# Designing a nanobody against a Rhabditida leucine-rich repeat protein

The target was a leucine-rich repeat-containing domain protein from Rhabditida, possibly a single domain of it.

Target sequence: MYSLEYLDLRNNAIETVESVYPLGSLPCLEALYLKGNPVRKVVEYRTRLLEAFGERNWEVRLDGKAPDDRERDTVRLRLALRRAREEKEEKERKRREKIEEKIRRCY

Starting nanobody, numbered sequentially along the chain: QVQLVESGGGLVQPGGRLRLSCAASGFTLDIYIMQWYRQSPGTERELVAAILTSSDVTDYGDSVKGRFTISRDNAKTTVYLEMNSLKPEDTATYYCSADTGYRFYWGRGTQVTVSS

Modelled complex:
């Protein structure tokens, strides 16, 4: 599975981006076909799914089409905000760990 | 009930200004990102601006950088889009969107028309 470069899921009953979002973790996947699935009717389904591929999103063709300029800009913006959230959560987690360490040591 | 209600659209001349508002209500889950999208007839929706609700970090699509500013009012769960130096190319239906981590919620849109 992790060496998979091509996945054809056409003509199925896939309804949500969430159900196929894990495909973004496949490091070698470059061609994904979803034509004939209800998920293609979801507003922004292409950019929401391309976001799952992270920085390699420009390498992925959905139904034979690589991301265009609008799609790449959208994914870039969403990834930048995701990184900002992760950085804030990491800082907050580290702060809690220091507080808990002090409590264990002093209380 | 989840609701996103846009307002502030209208007709404006090139070089003009508009301020859009979006009021969010009925959300039981934390909203992660508030966003403005736009769409012209015959085109796909384009992300215009987004704001991270936990820290007010913002980002913009390349076509509006330096001209548009997204902001929000924490007390009222309202997001704004300040649009300056408007061009005919900015003519579109503007949609407010809320992202709770996995789901996007959409308003009905407000029309912005930039024409002489």
């Amino acid at each position: 599975m992790y060496s998979l470069e091509y996945l054809d899921l056409r003509n199925n009953a896939i309804e949500t981006v969430e159900s196929v979002y894990p495909l973004g973790s496949l490091p070698c996947l470059e061609a994904l076909y979803l034509k004939g699935n209800p998920v293609r009717k979801v507003v922004e389904y292409r950019t929401r799914l391309l976001e799952a591929f992270g920085e390699r999103n420009w390498e992925v063709r959905l139904d034979g089409k690589a991301p265009d300029d609008r799609e790449r800009d959208t994914v870039r913006l969403r990834l930048a905000l995701r990184r900002a959230r992760e950085e804030k959560e990491e800082k907050e987690r580290k702060r809690r760990e220091k507080i808990e360490e002090k409590i264990r040591r002093c209380y | 009930q989840v609701q996103l209600v846009e307002s502030g659209g209208g007709l404006v001349q090139p070089g003009g200004r508009l301020r859009l508002s979006c009021a969010a209500s009925g959300f039981t889950l934390d909203i992660y990102i508030m966003q403005w999208y736009r769409q012209s007839p015959g085109t796909e929706r384009e992300l215009v601006a987004a704001i991270l609700t936990s820290s007010d970090v913002t980002d913009y699509g390349d076509s509006v950088k330096g001209r548009f500013t997204i902001s929000r009012d924490n007390a009222k769960t309202t997001v704004y889009l300040e649009m300056n130096s408007l061009k005919p190319e900015d003519t579109a239906t503007y949609y407010c969107s809320a992202d709770t981590g996995y789901r996007f919620y959409w308003g009905r849109g407000t029309q912005v028309t930039v024409s002489s």

No binding measurements enter this account; every structure and outcome is a prediction.

## Trial 1: Y32D+L52S+F104L

With Y32D+L52S+F104L, the nanobody was expected to be a weaker binder than the starting design, which remained the template. Y32 in CDR1 had rested on target R85, L52 in CDR2 on target A84 and R85, and F104 in CDR3 on target R48 and R78. The variant could not be placed reliably. All three side chains became smaller, so lost packing surface was a plausible cause.

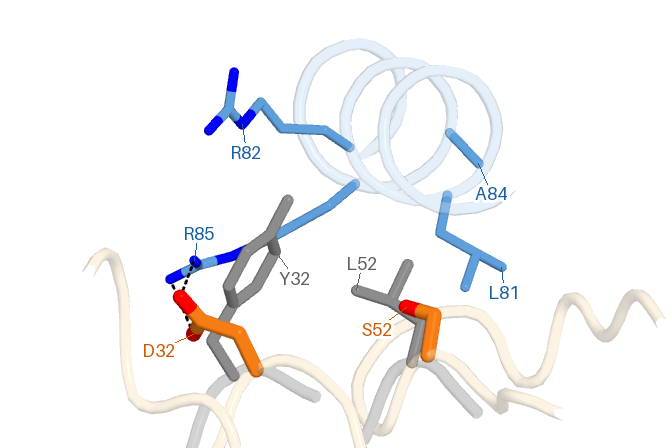
L52S and Y32D near target L81, R82, A84 and R85, with old side chains in gray, new ones in orange and target residues in blue. Here and below, any dashes link polar atoms that lie close in one sampled model; the text goes by what most predictions agree on, which may be fewer bonds.

## Trial 2: D56G+V57P+F104L

D56G+V57P+F104L was also expected to bind more weakly than the template. In CDR2, D56 had made no consistent contact, while V57 lay against target A84. Adjacent glycine and proline could have reshaped that loop, and leucine removed the ring that met target R48 and R78. With the pose uncertain, neither explanation could be checked.

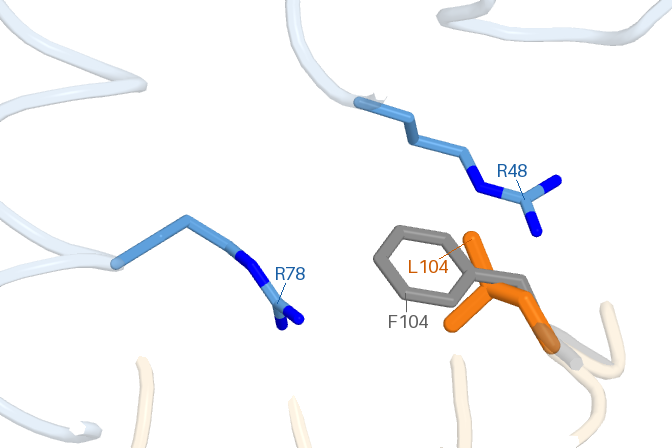
F104L beside target R48 and R78, with the variant laid onto the earlier design's pose.

## Trial 3: S54R+V57S+F104N

A weaker binder was expected from S54R+V57S+F104N, and no dependable pose emerged. S54 in CDR2 had touched target K88 and shared a backbone hydrogen bond with it, so arginine may have brought positive charge too near the lysine. The other mutations put polar groups where V57 and F104 had offered the target nonpolar surface.

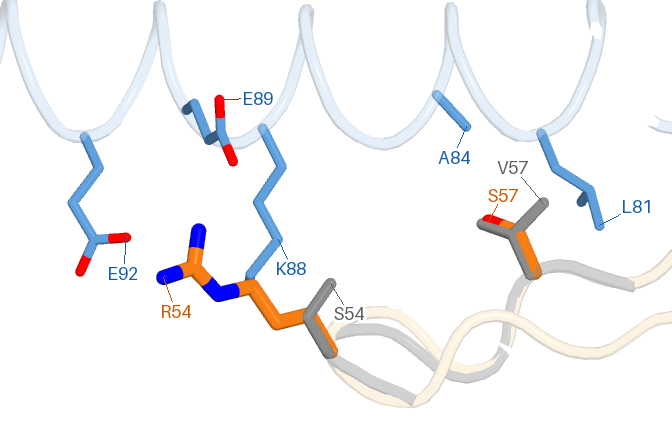
S54R and V57S near target L81, A84, K88, E89 and E92, with the variant laid onto the earlier design's pose.

## Trial 4: Q35E+R103W

The Q35E+R103W variant was expected to be a weaker binder. Q35 in CDR1 had hydrogen-bonded to target R78, whereas R103 in CDR3 had no regular partner. Glutamate might seem a natural match for an arginine, but the nanobody's D99 already formed a salt bridge with R78, and a second acid may have been superfluous. The placement was too uncertain to separate this from the tryptophan's effect.

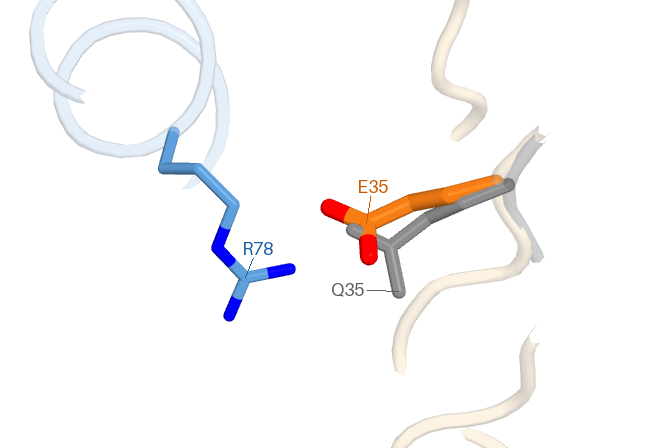
Q35E beside target R78, with the variant laid onto the earlier design's pose.

## Trial 5: V57I+R103G

V57I+R103G was expected to weaken binding and gave no trustworthy pose. Isoleucine only slightly enlarged the side chain facing target A84, and R103 had held no stable contact, so the old contacts did not explain the result. Glycine may have made CDR3 more flexible.

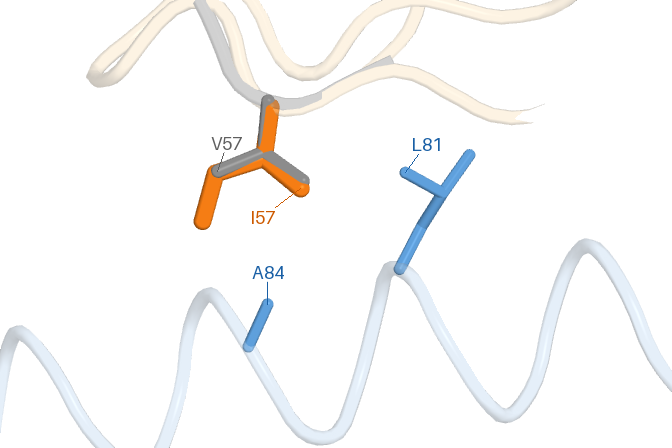
V57I near target L81 and A84.

## Trial 6: V57N+D59N+F104D

For V57N+D59N+F104D, the expectation was a weaker binder, again without a reliable placement. D59 in CDR2 had formed a salt bridge with target R76 and leaned on target L77, and asparagine removed the charge needed for that bridge. Positions 57 and 104 both turned polar. Any benefit from an acid near target R48 and R78 was evidently insufficient to rescue the combination.

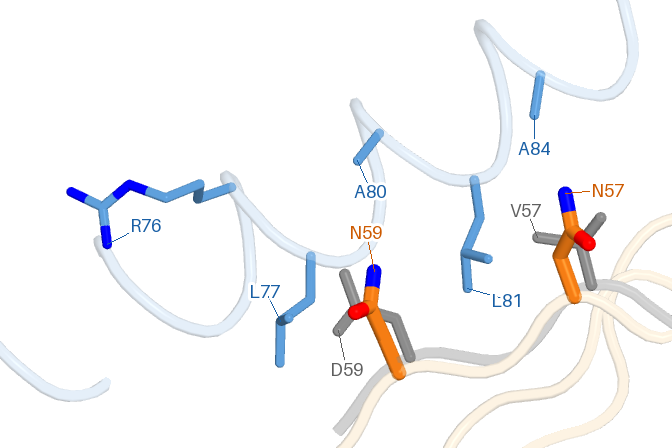
D59N and V57N near target R76, L77, A80, L81 and A84.

## Trial 7: I33T+D59E+Y102D

I33T+D59E+Y102D was expected to be a much stronger binder and became the template. E59 gave up the salt bridge with target R76 and lay along target L77, A80 and L81, its extra methylene plausibly helping to cover that nonpolar helix face. In CDR3, Y102 had only grazed target E18 and R48, whereas D102 made a backbone hydrogen bond with R48. In CDR1, T33 kept just a trace of isoleucine's contact with target L81.

Elsewhere, the nanobody's L52 reached target L81, and R103 gained a backbone hydrogen bond with target E18. Framework Y37 replaced Q35 as a hydrogen-bond partner of target R78, while E46 and L47 lost their packing against target R70 and R78, respectively. No single mutation could be credited with the gain.

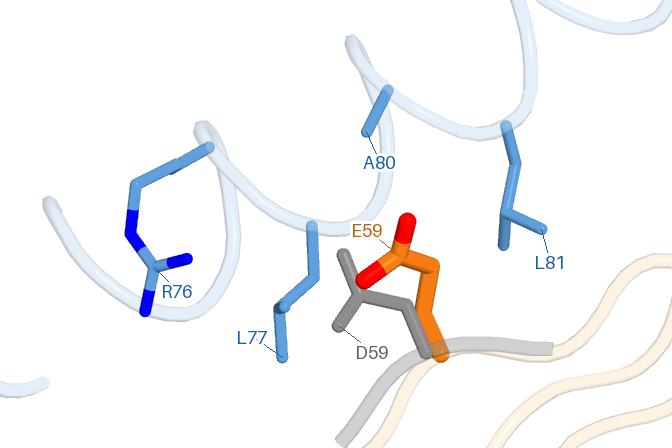
D59E beside target R76, L77, A80 and L81.

## Trial 8: Y32I+E59D+F104M

Against the new template, Y32I+E59D+F104M was expected to be a much weaker binder. The nanobody adopted a different pose, with D59 forming a salt bridge to target R78 instead of covering L77, A80 and L81. M104 met target A84, away from the arginines that phenylalanine had contacted. Position 32 had no consistent contact before or after. The new salt bridge apparently did not compensate for the lost arrangement.

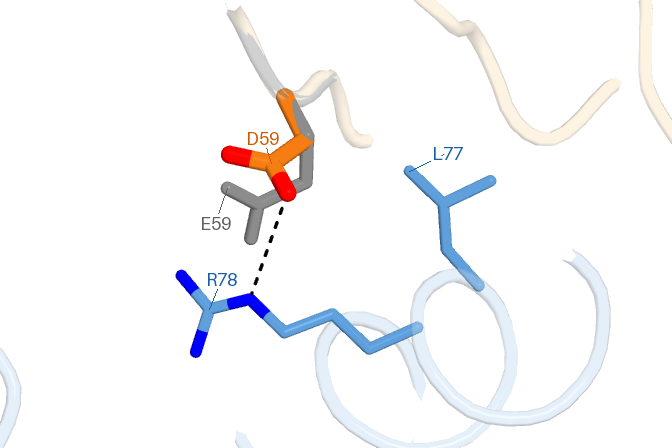
E59D near target L77 and R78, with the old binder laid onto the new pose.

## Trial 9: M34L+E59D+F104M

A much weaker binder was likewise expected from M34L+E59D+F104M. Position 34 in CDR1 made no steady contact with either side chain. The pose shifted, D59 again paired with target R78, and M104 only brushed target A84. The nanobody's A50 picked up target L77, but Y37, R45 and L52 lost their contacts with target R78, V43 and L81, respectively. The resemblance to trial 8 implicated the shared E59D+F104M pair.

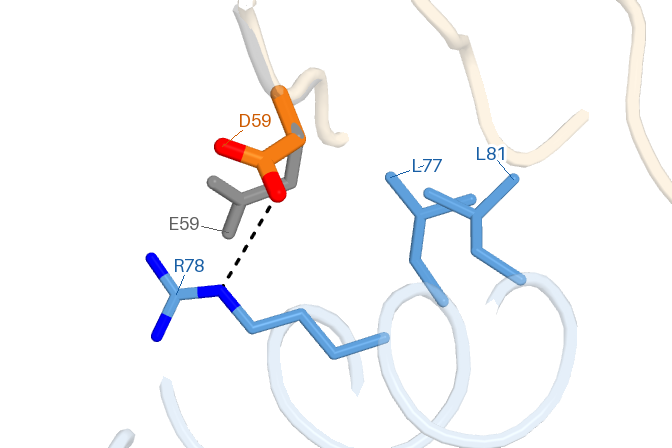
E59D near target L77, R78 and L81, with the old binder laid onto the new pose.

## Trial 10: Y32I+D102F+F104M

Y32I+D102F+F104M was expected to bind far more weakly, even with E59 retained. F102 lost the backbone hydrogen bond to target R48, and R103 lost its own to target E18. The new residues made only glancing contacts: I32 with target R85, F102 with E18 and M104 with R78. CDR3 seemed to have loosened its hold, perhaps partly because methionine lacks a flat ring for arginines to lie against.

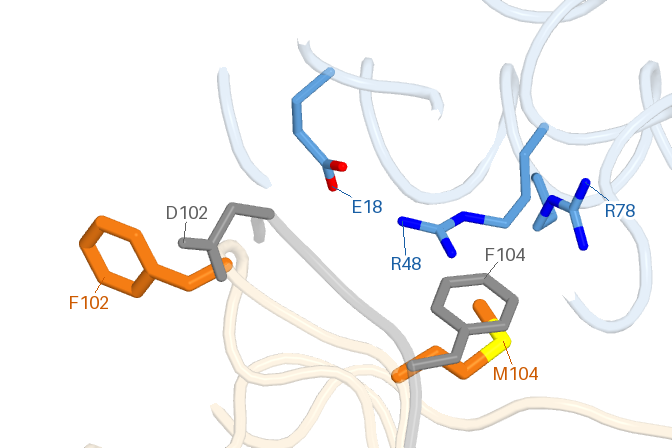
F104M and D102F near target E18, R48 and R78.

## Trial 11: E59D+D102Y+R103T

The E59D+D102Y+R103T variant was expected to be a much weaker binder. In a shifted pose, D59 scarcely reached target L77, and Y102 and T103 had no lasting contacts in place of the backbone hydrogen bonds to target R48 and E18. Target L81 exchanged the nanobody's L52 for A50. Since this undid two mutations from trial 7, it suggested that T33 could not sustain that gain alone, although R103T complicated the comparison.

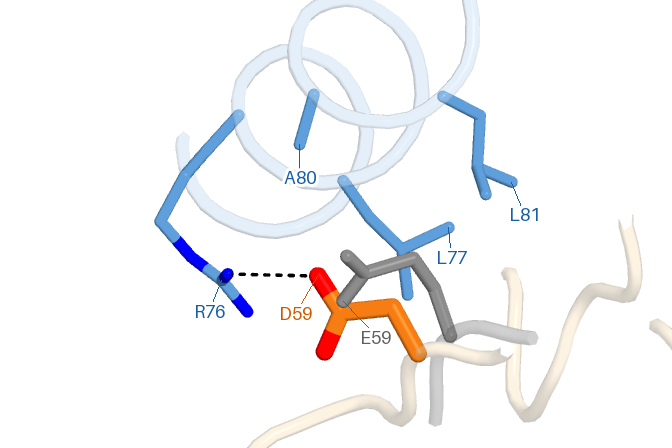
E59D near target R76, L77, A80 and L81.

## Trial 12: T33N+E59S+R103N

With T33N+E59S+R103N, the expectation was again a far weaker binder. N33 made fuller contact with target L81 than threonine had, but S59 kept only L81 from the patch that glutamate had covered. N103 skimmed target E18 and R48 without the backbone hydrogen bond, and framework D62 lost its salt bridge with target R76. Those losses probably outweighed the added contact.

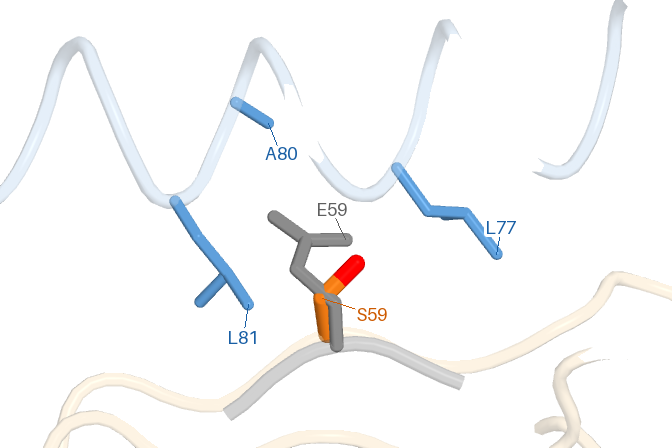
E59S beside target L77, A80 and L81.

## Trial 13: E59D+D102F+R103P

E59D+D102F+R103P gave what was expected to be a much weaker binder. The pose moved, D59 retained only target L77, and L52 came off target L81. F102 did settle against target E18 and Y21, but the backbone hydrogen bonds at positions 102 and 103 disappeared. Proline, which restricts the backbone and has no amide hydrogen, found no regular contact. The new aromatic packing seemed a poor exchange.

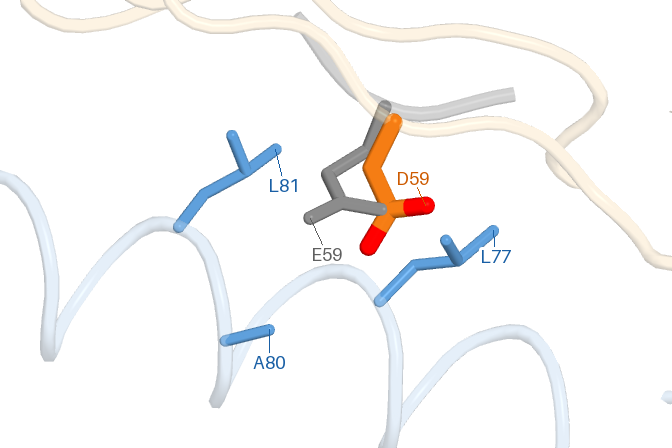
E59D beside target L77, A80 and L81.

## Trial 14: Y32I+V57F

Y32I+V57F was expected to be a stronger binder and was carried forward as the template. I32 rested against target R85, where tyrosine had lacked a steady contact in the previous template. Valine at 57 had reached only target A84, but phenylalanine spread over A80, L81 and A84. Small alanines leave room on a helix surface, which plausibly suited the broad ring.

The nanobody's A50 also met target L81. E59 left L81 and formed a salt bridge with target R76, which also gained a backbone hydrogen bond with Y60. The hydrogen bonds from Y37 to target R78 and from R103 to target E18 were lost, so neither appeared essential.

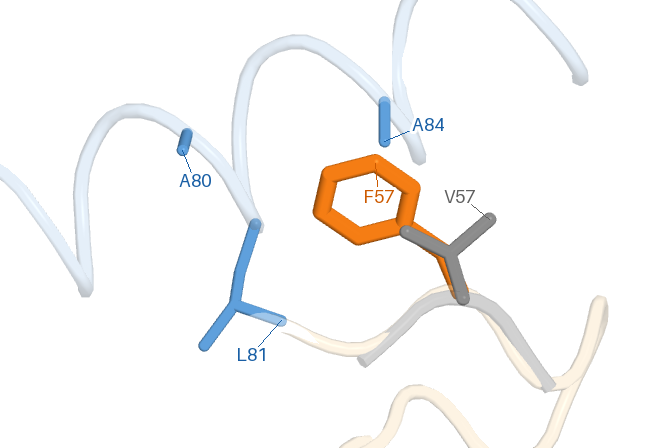
V57F beside target A80, L81 and A84.

## Trial 15: T33V+E59D+D102F

Relative to this template, T33V+E59D+D102F was expected to be a much weaker binder, and its pose was unresolved. T33 had only lightly touched target L81, and D102 now merely grazed target E18 and R48. E59 had the most evident contacts to lose, with target R76 and L77. Aspartate had made those same contacts in the starting design, however, so reach alone was an incomplete explanation.

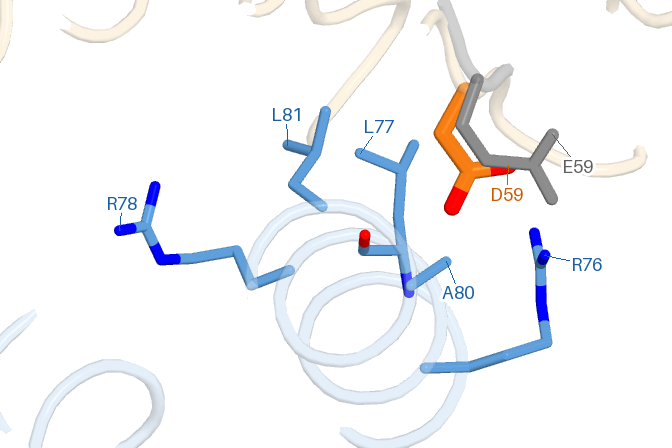
E59D near target R76, L77, R78, A80 and L81, with the variant laid onto the earlier design's pose.

## Trial 16: F57V+F104L

Replacing two phenylalanines in F57V+F104L was expected to produce a far weaker binder. V57 held target A84 but not A80 or L81, and L104 held target R48 but not R78. E59 moved back onto target L81 and lost its salt bridge with R76, while D62 stopped packing against target D73. Both smaller side chains covered less of the target, suggesting that ring size mattered at one or both sites.

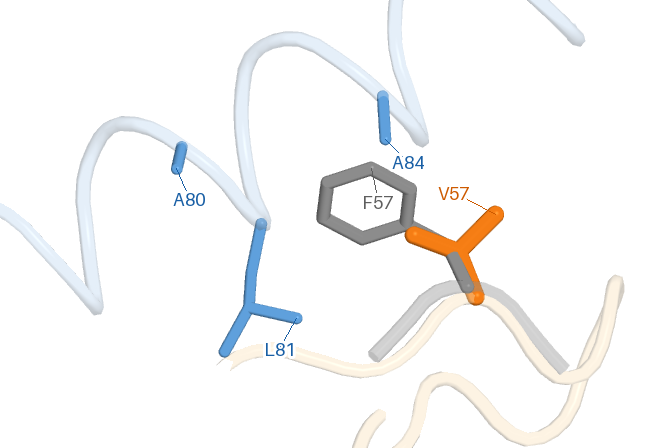
F57V beside target A80, L81 and A84.

## Trial 17: F57M+D99E

F57M+D99E was expected to be a much weaker binder. M57 contacted only target L81, and E99 in CDR3 failed to keep aspartate's salt bridge with target R78. The nanobody's E59 took up target L81 as L52 left it, and both E59 and Y60 lost their bonds to target R76. Because D99E preserved the charge, the missing bridge to R78 probably reflected geometry.

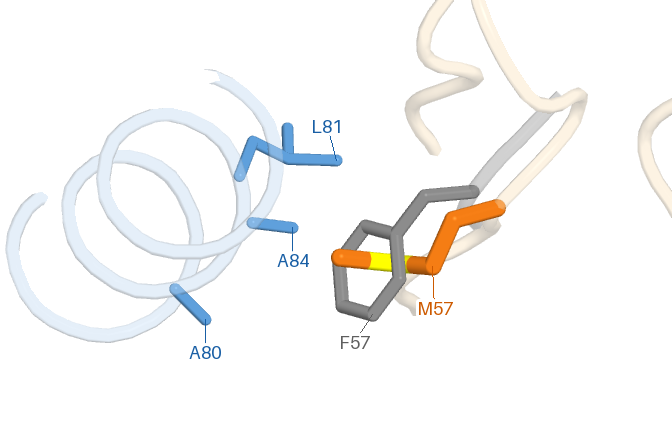
F57M beside target A80, L81 and A84.

## Trial 18: S54T+D99G+G101T

A far weaker binder was expected from S54T+D99G+G101T, which could not be positioned with confidence. Glycine at 99 removed the acid that paired with target R78. Threonine added a branch at 54, beside the backbone hydrogen bond to target K88, and may have constrained CDR3 at 101, where glycine had brushed target E18. The lost charge was the most obvious suspect, though it was not tested alone.

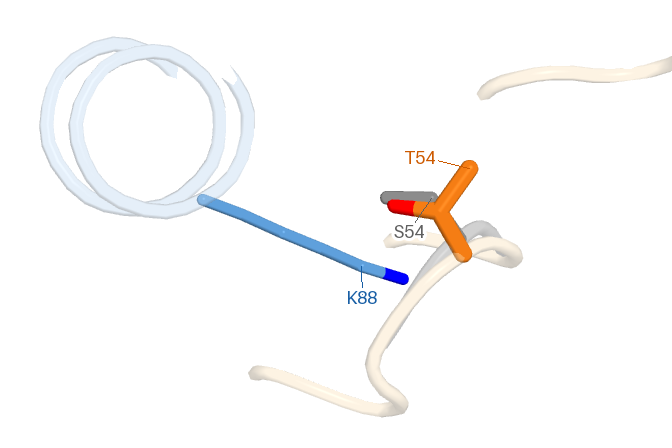
S54T beside target K88, with the variant laid onto the earlier design's pose.

## The resulting design

The best design came from trial 14 and carried Y32I+I33T+V57F+D59E+Y102D. It was expected to be a much stronger binder than the starting nanobody, and its interface was predicted with confidence.

Final sequence: QVQLVESGGGLVQPGGRLRLSCAASGFTLDIITMQWYRQSPGTERELVAAILTSSDFTEYGDSVKGRFTISRDNAKTTVYLEMNSLKPEDTATYYCSADTGDRFYWGRGTQVTVSS

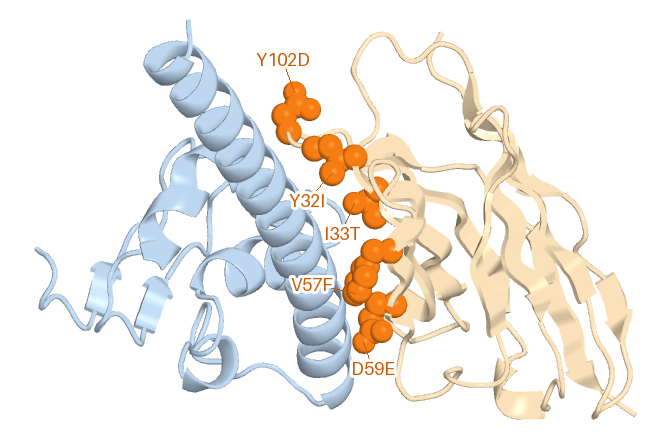
The whole final complex, with the target in pale blue, the nanobody in pale orange and side chains that differ from the start as orange spheres.

## What this target wants from a binder

The predictions favored nonpolar cover for target L77, A80, L81 and A84, supplied by the nanobody's L47, A50, L52 and a broad aromatic ring at 57, with I32 against target R85. They also favored well-placed acids for the neighboring arginines: E59 and D62 for target R76, and D99 for target R78. That arginine also hydrogen-bonded to Q35 and, along with target R48, lay against F104.

Around this core, the nanobody's Y37, R45 and W106 met the target's V43–E44 loop, and its residues 44 to 46 met target R70. Backbone hydrogen bonds linked S54, Y60 and D62 to target K88, R76 and D73, respectively. These framework positions were never mutated, so their preferences remained untested.

The predictions argued against shortening E59, altering D99, replacing either F57 or F104, or putting an aromatic residue back at 102. Even swaps that preserved charge could rearrange the modelled interface. Since every trial combined mutations, these preferences describe residues in combination and are less certain for any one position.